# Shaping a minibinder for a Pseudomonas glycosyltransferase

The target, a Pseudomonas glycosyltransferase or possibly one domain of it: MILVTVGTQLPFDRLIKAVERWAVANDYTNIMFQTGNSEYIPALGLVRKFIPAAELELLLYQAKLVVGHAGIGTIISCLSLRKPVVIMPRDFKLGEHRNDHQKATVSRLRYLKGVFAADSEFELEAVIESALQVAVSDVDTAFPKYAKETLVRHIRSRVL

The starting design, a 63-residue helical minibinder: MKEQYEEIMKKLDELPETDEVEDLKEELEEAFEQYESGEMSPFLLSLTMPVLEALLEEIKENQ

Backbone model:
Amino acid sequence: MILVTVGTQLPFDRLIKAVERWAVANDYTNIMFQTGNSEYIPALGLVRKFIPAAELELLLYQAKLVVGHAGIGTIISCLSLRKPVVIMPRDFKLGEHRNDHQKATVSRLRYLKGVFAADSEFELEAVIESALQVAVSDVDTAFPKYAKETLVRHIRSRVL
Amino acid sequence: MKEQYEEIMKKLDELPETDEVEDLKEELEEAFEQYESGEMSPFLLSLTMPVLEALLEEIKENQ
Repeated sequence: MILVTVGTQLPFDRLIKAVERWAVANDYTNIMFQTGNSEYIPALGLVRKFIPAAELELLLYQAKLVVGHAGIGTIISCLSLRKPVVIMPRDFKLGEHRNDHQKATVSRLRYLKGVFAADSEFELEAVIESALQVAVSDVDTAFPKYAKETLVRHIRSRVL
Repeated sequence: MKEQYEEIMKKLDELPETDEVEDLKEELEEAFEQYESGEMSPFLLSLTMPVLEALLEEIKENQ
């Protein structure tokens, strides 16, 4: 399952549309879209506007790939679970964010193993394909060891 | 959580106002906003804030 998340800020229809185009081209339907305040509703997969944090954590655990906006919380959650993540930054000029902060996030984190950056929707298809080839051992776990152990206990309490 | 957020933000406010410092402030603010809106659990925030603090320490080492 691929999890697509745009966060809860301004609409990010551009990301949703780009992933849908890839999914149609590749006949891939096992996708959960978290659309937030976005107006576009994809014609395939499962669609939810809001996913409670506890349920979102379970979906992150189950996903083989996450495709999302470039929010640091999203990126850290994925890497902590050894999930490859494709990120695309929101763009201030397109009304997607109050500033270009997410472009700075991409620049800072794109070199971590397991992080795959698309600067725009035009690279997204190729970046998704590259990310789908990633083995779990290749995902960067530079984040604190304590945080990973706490996360595993938390997920176990919800799954079992 | 708010106490830890405020401590990290205070440390950032004590650094020179560079693009790197301002970007880290925005990242911390966004993570805390997600927590307050129910989109980020207390647990995920507890993973995120140590990473932000580690990034802060890297900035301080380059000062």

The site on the target includes a stretch from A70 to L81, helical from I72 onward, and a second helix running from H101 to L109. Around them lie loop residues such as T8, Q9 and H97, along with A53 and E57. All structures and binding effects here are computed, and only experiments could confirm them.

Each mutant is built from the current lead, the best design so far, and compared with it. Residues belong to the binder unless assigned to the target.

## The loop between helices 2 and 3

The starting design cannot be placed reliably on the target, so its loop residue E39 has no known partners. Should the charge reversal E39->K be considered a predicted gain in binding? No, it is predicted to lose binding. The mutant cannot be placed reliably either, which leaves no contacts to explain the loss.

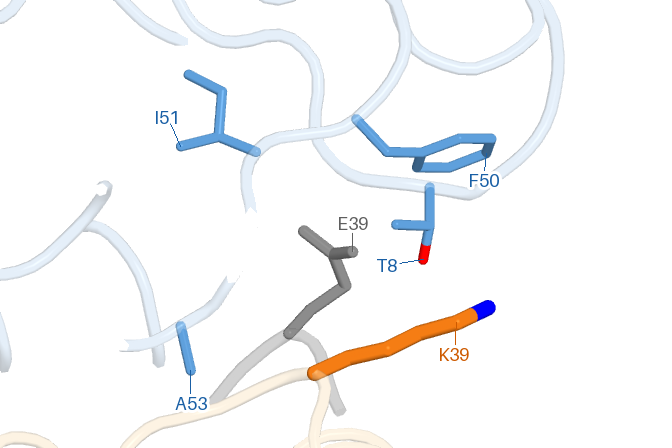
E39->K near target T8, F50, I51 and A53, with the old side chain in gray, the new one in orange and the target's residues in blue. Only one of the repeated predictions is pictured each time, with dashes for its possible hydrogen bonds; only those that persist from model to model count as bonds in the text.

The next loop residue, M40, also has no known partners. Suppose someone claims that M40->L is a better binder in the model. Would you agree? You should: it is predicted to bind far better, and it becomes the current lead. The complex now has a defined arrangement, with L40 resting against target G73. Glycine leaves the helix surface exposed, and leucine may cover it at a lower cost in flexibility than methionine.

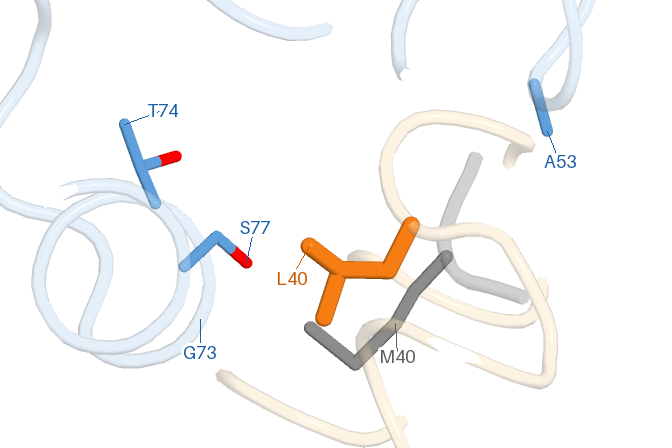
M40->L with target A53, G73, T74 and S77.

## Helix 3 and its neighbor

L44, early in helix 3, lies against target E57 and S77. Does L44->M leave predicted binding unchanged? No, it goes down, and the lead keeps its leucine. Methionine retains both partners and reaches target S80 and L81, while G38 gains a backbone hydrogen bond to target A53. However, E30 and Q34 lose their packing around target G71 and I72. The longer reach may come at the expense of helix 2's fit.

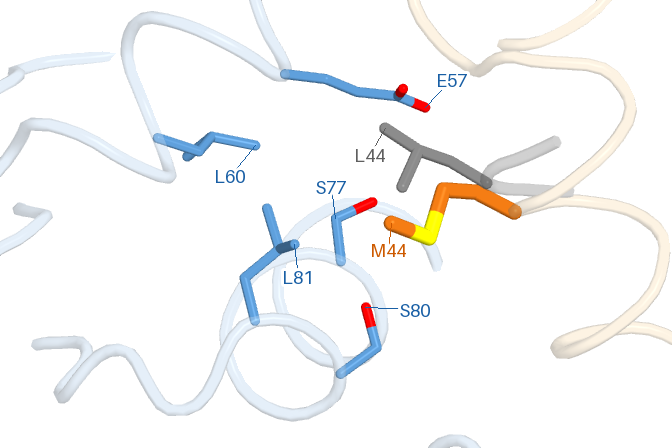
L44->M with target E57, L60, S77, S80 and L81.

Farther along helix 3, L55 makes no lasting contact with the target. Is it fair to say that L55->F outperforms the current lead in modelled binding? No, the two are about on par, so the lead stands. The ring reaches target R108 and L109, but D23 loses its salt bridge to that same arginine and E27 loses its hydrogen bond to target H101. The gains and losses plausibly cancel.

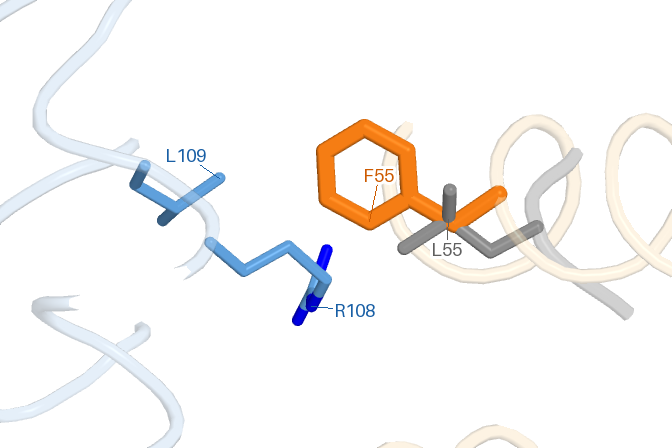
L55->F with target R108 and L109.

A31->G/E33->F/F43->H/L47->Y changes both helices. In the lead, A31 grazes target I72, while E33 hydrogen-bonds to target Q9 and forms a salt bridge with target R98. F43 and L47 rest on target E57 and S80, respectively. Is this set harmful or helpful to the complex? It is predicted to be very harmful, and no dependable binding arrangement remains. Glycine can destabilize a helix, phenylalanine cannot form a salt bridge, and the other two mutations add polar groups to packing positions. Any of these could contribute.

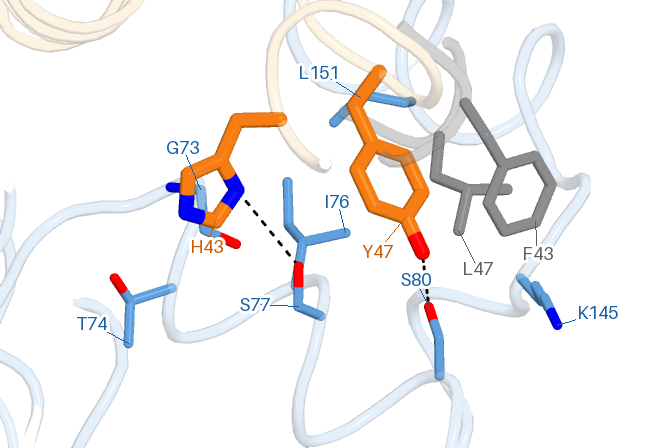
L47->Y and F43->H with target G73, T74, I76, S77, S80, K145 and L151.

In helix 2, D23 sits against target H101 and forms a salt bridge with target R108. Should D23->N count as a gain-of-binding mutant? No, it is computed to bind worse. Asparagine is similar in size but uncharged, and it only brushes target H101, A104 and R108. E27 also loses its hydrogen bond to target H101. Removing a charge that is paired in this lead is the likely cost.

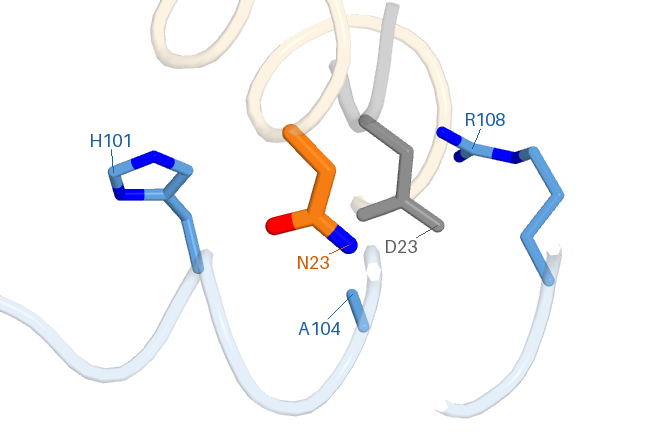
D23->N with target H101, A104 and R108.

P50 sits inside helix 3 without a consistent target partner. Would you agree that P50->S makes a better binder in the model? The prediction disagrees: it binds worse. Serine barely reaches target K148, and the binder shifts on the target. E20 gains a salt bridge to target R108 as D23 loses its own, and E27 stops packing on target T105. Proline tends to bend a helix, so replacing it may reposition contacts well away from the mutation.

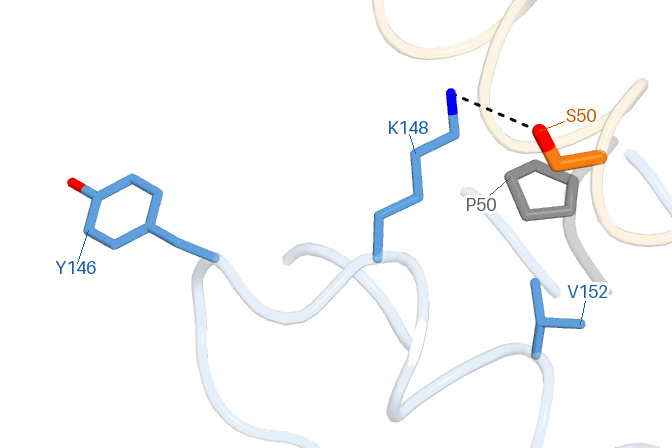
P50->S with target Y146, K148 and V152.

E26->Y/L44->M/P50->S/L55->F joins three familiar mutations to one in helix 2. There, E26 forms a salt bridge with target R98, hydrogen-bonds to target N99 and lies against target H101. L44 touches target E57 and S77, while P50 and L55 have no regular partners. Does this combination leave predicted binding unchanged? No, it rises greatly, and all four mutations enter the current lead.

The binder shifts, with Y26 lying against target N99 and H101. M44 adds target L81 and I155 to its partners, S50 skims target Y146 and L151, and F55 meets target R108, L109 and Y146. E30 gains hydrogen bonds to target H101 and the backbone of target I72, while D23 gives up its salt bridge. None of the three familiar mutations helps alone, and tyrosine is untested alone, so no single one earns the credit. They may suit the shifted arrangement together.

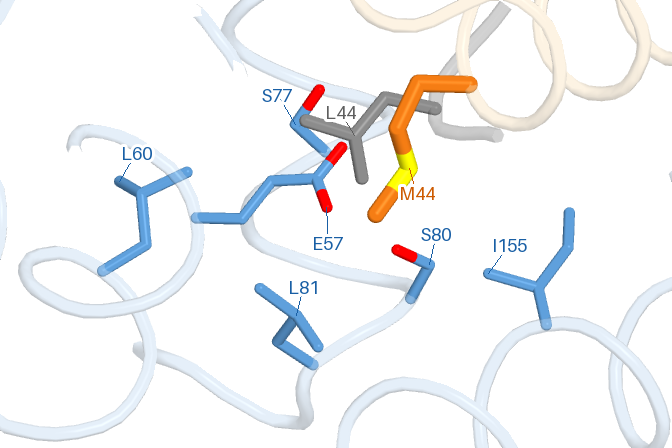
L44->M with target E57, L60, S77, S80, L81 and I155.

L52, in helix 3, only lightly touches target I72 and R108. Can we say that L52->I outperforms the new lead in predicted binding? No, it falls far short. Isoleucine still grazes target I72 and no longer reaches R108, a small difference that does not explain the loss. Its branch next to the backbone may disturb the helix or the binder's own packing.

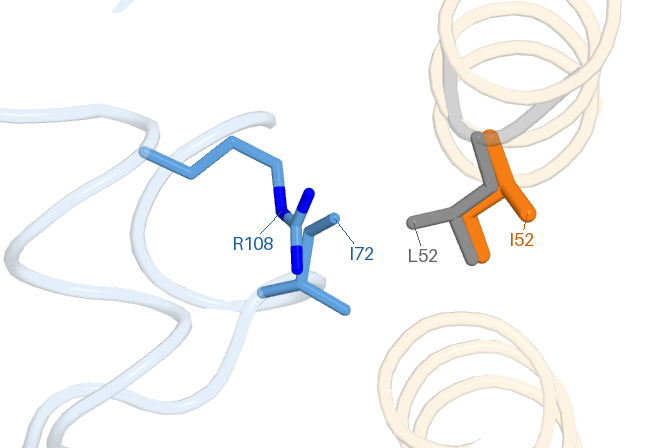
L52->I with target I72 and R108.

Nearby, A54 rests against target Y146. Is A54->T expected to harm or help the complex? Neither: the predicted effect is roughly neutral, and alanine stays. Threonine makes only a glancing contact with the same tyrosine, suggesting that this position has some room for another small side chain.

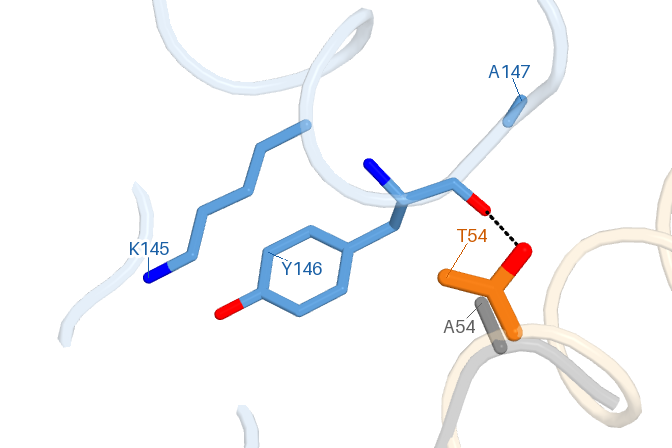
A54->T with target K145, Y146 and A147.

## Helix 2 and the nonpolar contacts beside it

E30, in the middle of helix 2, hydrogen-bonds to target H97, H101 and Q102 and to the backbone of target I72. Should E30->I be considered a predicted gain in binding? No, it is a large predicted loss. Isoleucine leans on target Q9 but cannot accept those hydrogen bonds. E27's salt bridge to target R108 and Q34's hydrogen bond to target T74 also disappear. A carboxylate probably suits this spot because so many potential donors surround it.

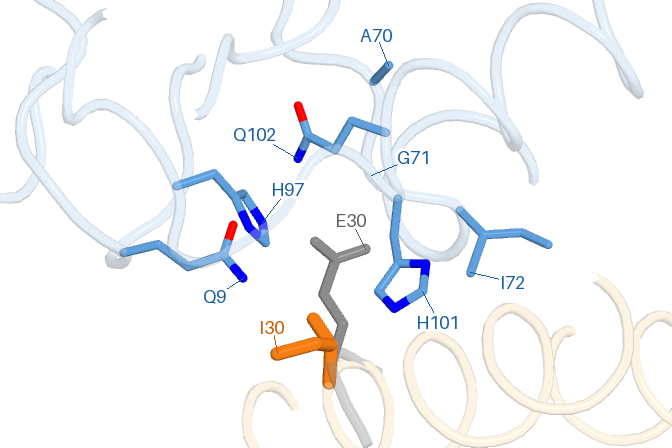
E30->I with target Q9, A70, G71, I72, H97, H101 and Q102.

Consider E39->Y/M44->V/S46->F/F55->W. In the lead, E39 touches target G7 and hydrogen-bonds to target T8, and M44 spans target E57, S77, L81 and I155. S46 brushes target L151, while F55 lies against target R108, L109 and Y146. Would you agree that this mutant binds better in the model? You should disagree, as it is predicted to bind far worse.

Y39 hydrogen-bonds to target T5 and T74 and packs against target G7, T8 and L56. Yet V44 reaches only target G73 and S77, F46 finds no stable partner, and W55 keeps only target R108. Poorer packing along helix 3 may outweigh the loop's new contacts, although the four effects cannot be separated.

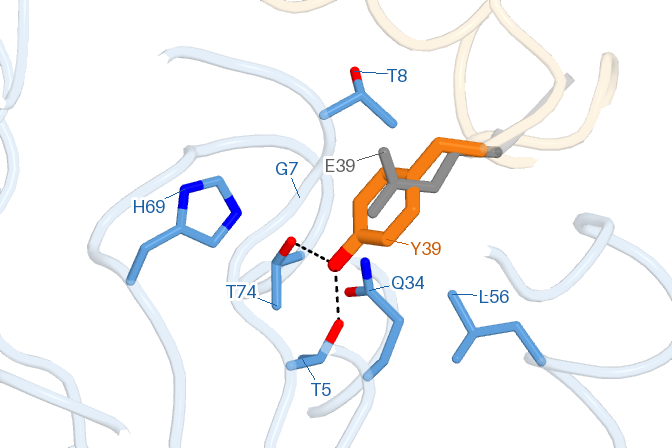
E39->Y with target T5, G7, T8, Q34, L56, H69 and T74.

F55->L restores the original residue where the ring now meets target R108, L109 and Y146. Does that leave predicted binding unchanged? No, it drops sharply. Leucine holds no steady contact, and E30 loses its hydrogen bonds to target H101 and the backbone of target I72. This isolates the phenylalanine: roughly neutral in the earlier lead, it matters greatly in this one, perhaps by holding the binder where E30 fits well.

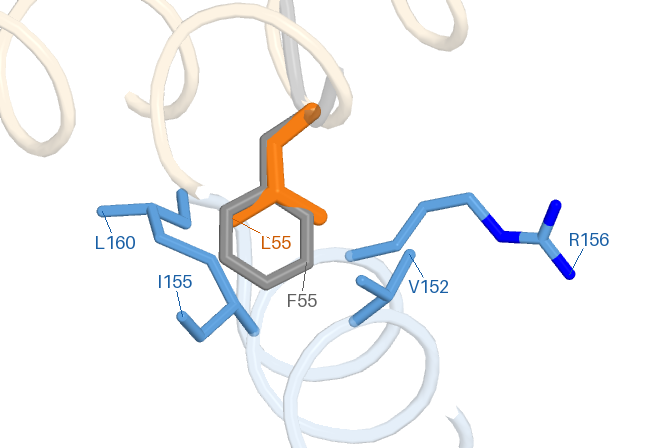
F55->L, with the old binder laid onto the new pose, and target V152, I155, R156 and L160.

Back in helix 2, E29 just brushes target R98. Does E29->P outperform the current lead in computed binding? No, it underperforms. Proline has no lasting target contact. D23 regains its salt bridge to target R108, but F43 and M44 lose contact with target R158 and I155, respectively. Lacking a backbone NH, proline may distort the helix right beside E30.

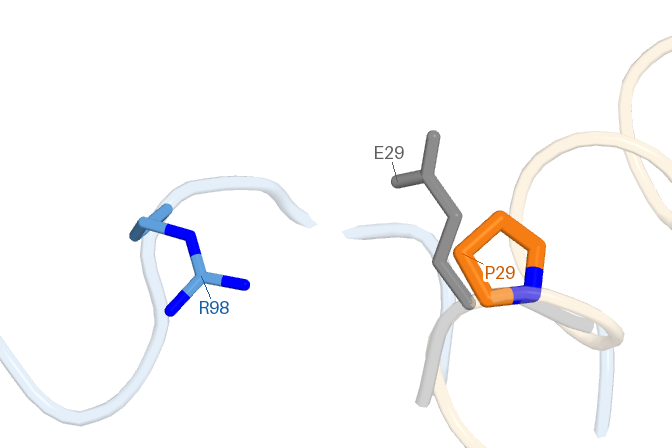
E29->P with target R98.

One turn later, E33 makes only slight contact with target Q9 and R98. Is E33->K harmful or helpful? It is predicted to be very harmful. Lysine puts a positive charge close to target R98, and E30 again loses its hydrogen bonds to target H101 and the backbone of target I72. Repulsion is the likely cause, which shows how a residue with little direct contact can still need a particular chemistry.

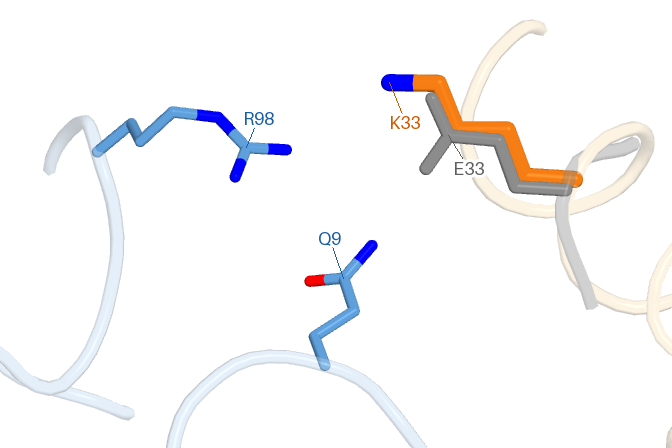
E33->K with target Q9 and R98.

A31->L/E33->R/Q34->M/F43->A alters light and close contacts together. A31 grazes target I72, E33 grazes target Q9 and R98, Q34 hydrogen-bonds to target T74, and F43 rests on target H154, I155 and R158. Should this be considered a gain-of-binding mutant? No, predicted binding is far worse, and the binder can no longer be placed reliably. Arginine could repeat lysine's repulsion, but crowding at position 31 or the removal of a polar amide and an aromatic ring could matter too.

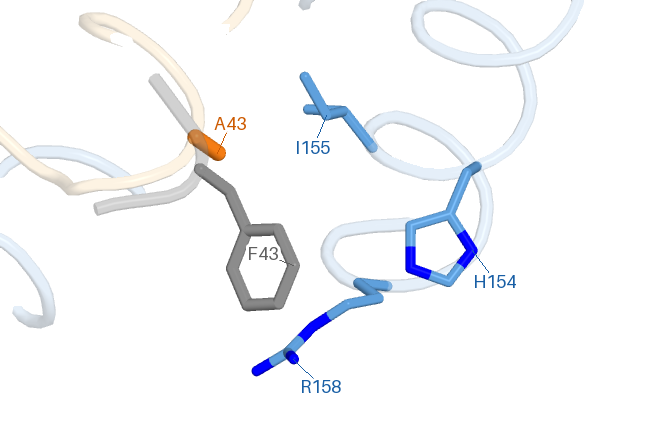
F43->A, with the mutant laid onto the earlier design's pose, and target H154, I155 and R158.

In the current lead, D23 rests against target A104 and has no salt bridge. Would you accept the claim that D23->N is a better binder in this setting? You should: it is predicted to bind better, and it becomes the current lead. N23 packs against both target H101 and A104, although E39, F43 and M44 lose some packing. The same mutation hurt when aspartate was paired with target R108. With that pairing gone, a neutral amide may be easier to tuck against the target.

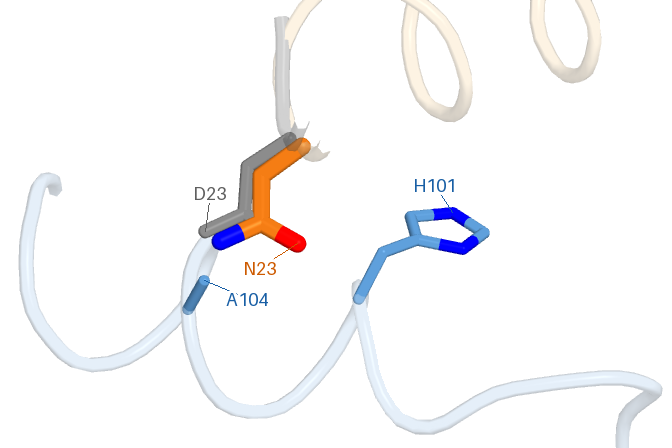
D23->N with target H101 and A104.

## What the predictions favor

The best design carries D23->N/E26->Y/M40->L/L44->M/P50->S/L55->F. It has a confidently modelled interface and is predicted to bind far better than the start.

Its sequence is: MKEQYEEIMKKLDELPETDEVENLKYELEEAFEQYESGELSPFMLSLTMSVLEAFLEEIKENQ

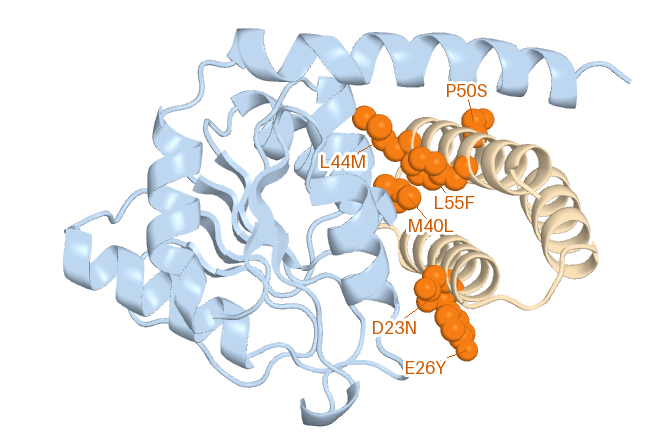
The whole final complex, with the target in pale blue, the binder in pale orange and the side chains that differ from the start as orange spheres.

Along helix 2, the predictions favor a largely polar face. At its center, E30 accepts hydrogen bonds from target H97, H101, Q102 and the backbone of target I72. E27 engages target T105 and R108, and Q34 bonds to target T74, though neither is tested alone. Y26 and N23 lie against target H101, with the neutral amide preferred at position 23 in the setting where aspartate has no salt bridge.

In the loop and helix 3, they favor well-fitted nonpolar side chains: leucine at position 40 over target G73, and phenylalanine at position 55 against target R108 and L109. Between these, M44 spans target E57 to L81, L47 and V51 cover target I76, and T48 meets target I72. M44 and S50 are supported only as part of their combination.

The models argue against a nonpolar replacement for E30, a positive charge at position 33 near target R98, proline at position 29, isoleucine at position 52 and a return to leucine at position 55. They also favor retesting a mutation once the binder shifts, because the same side chain can then meet different partners.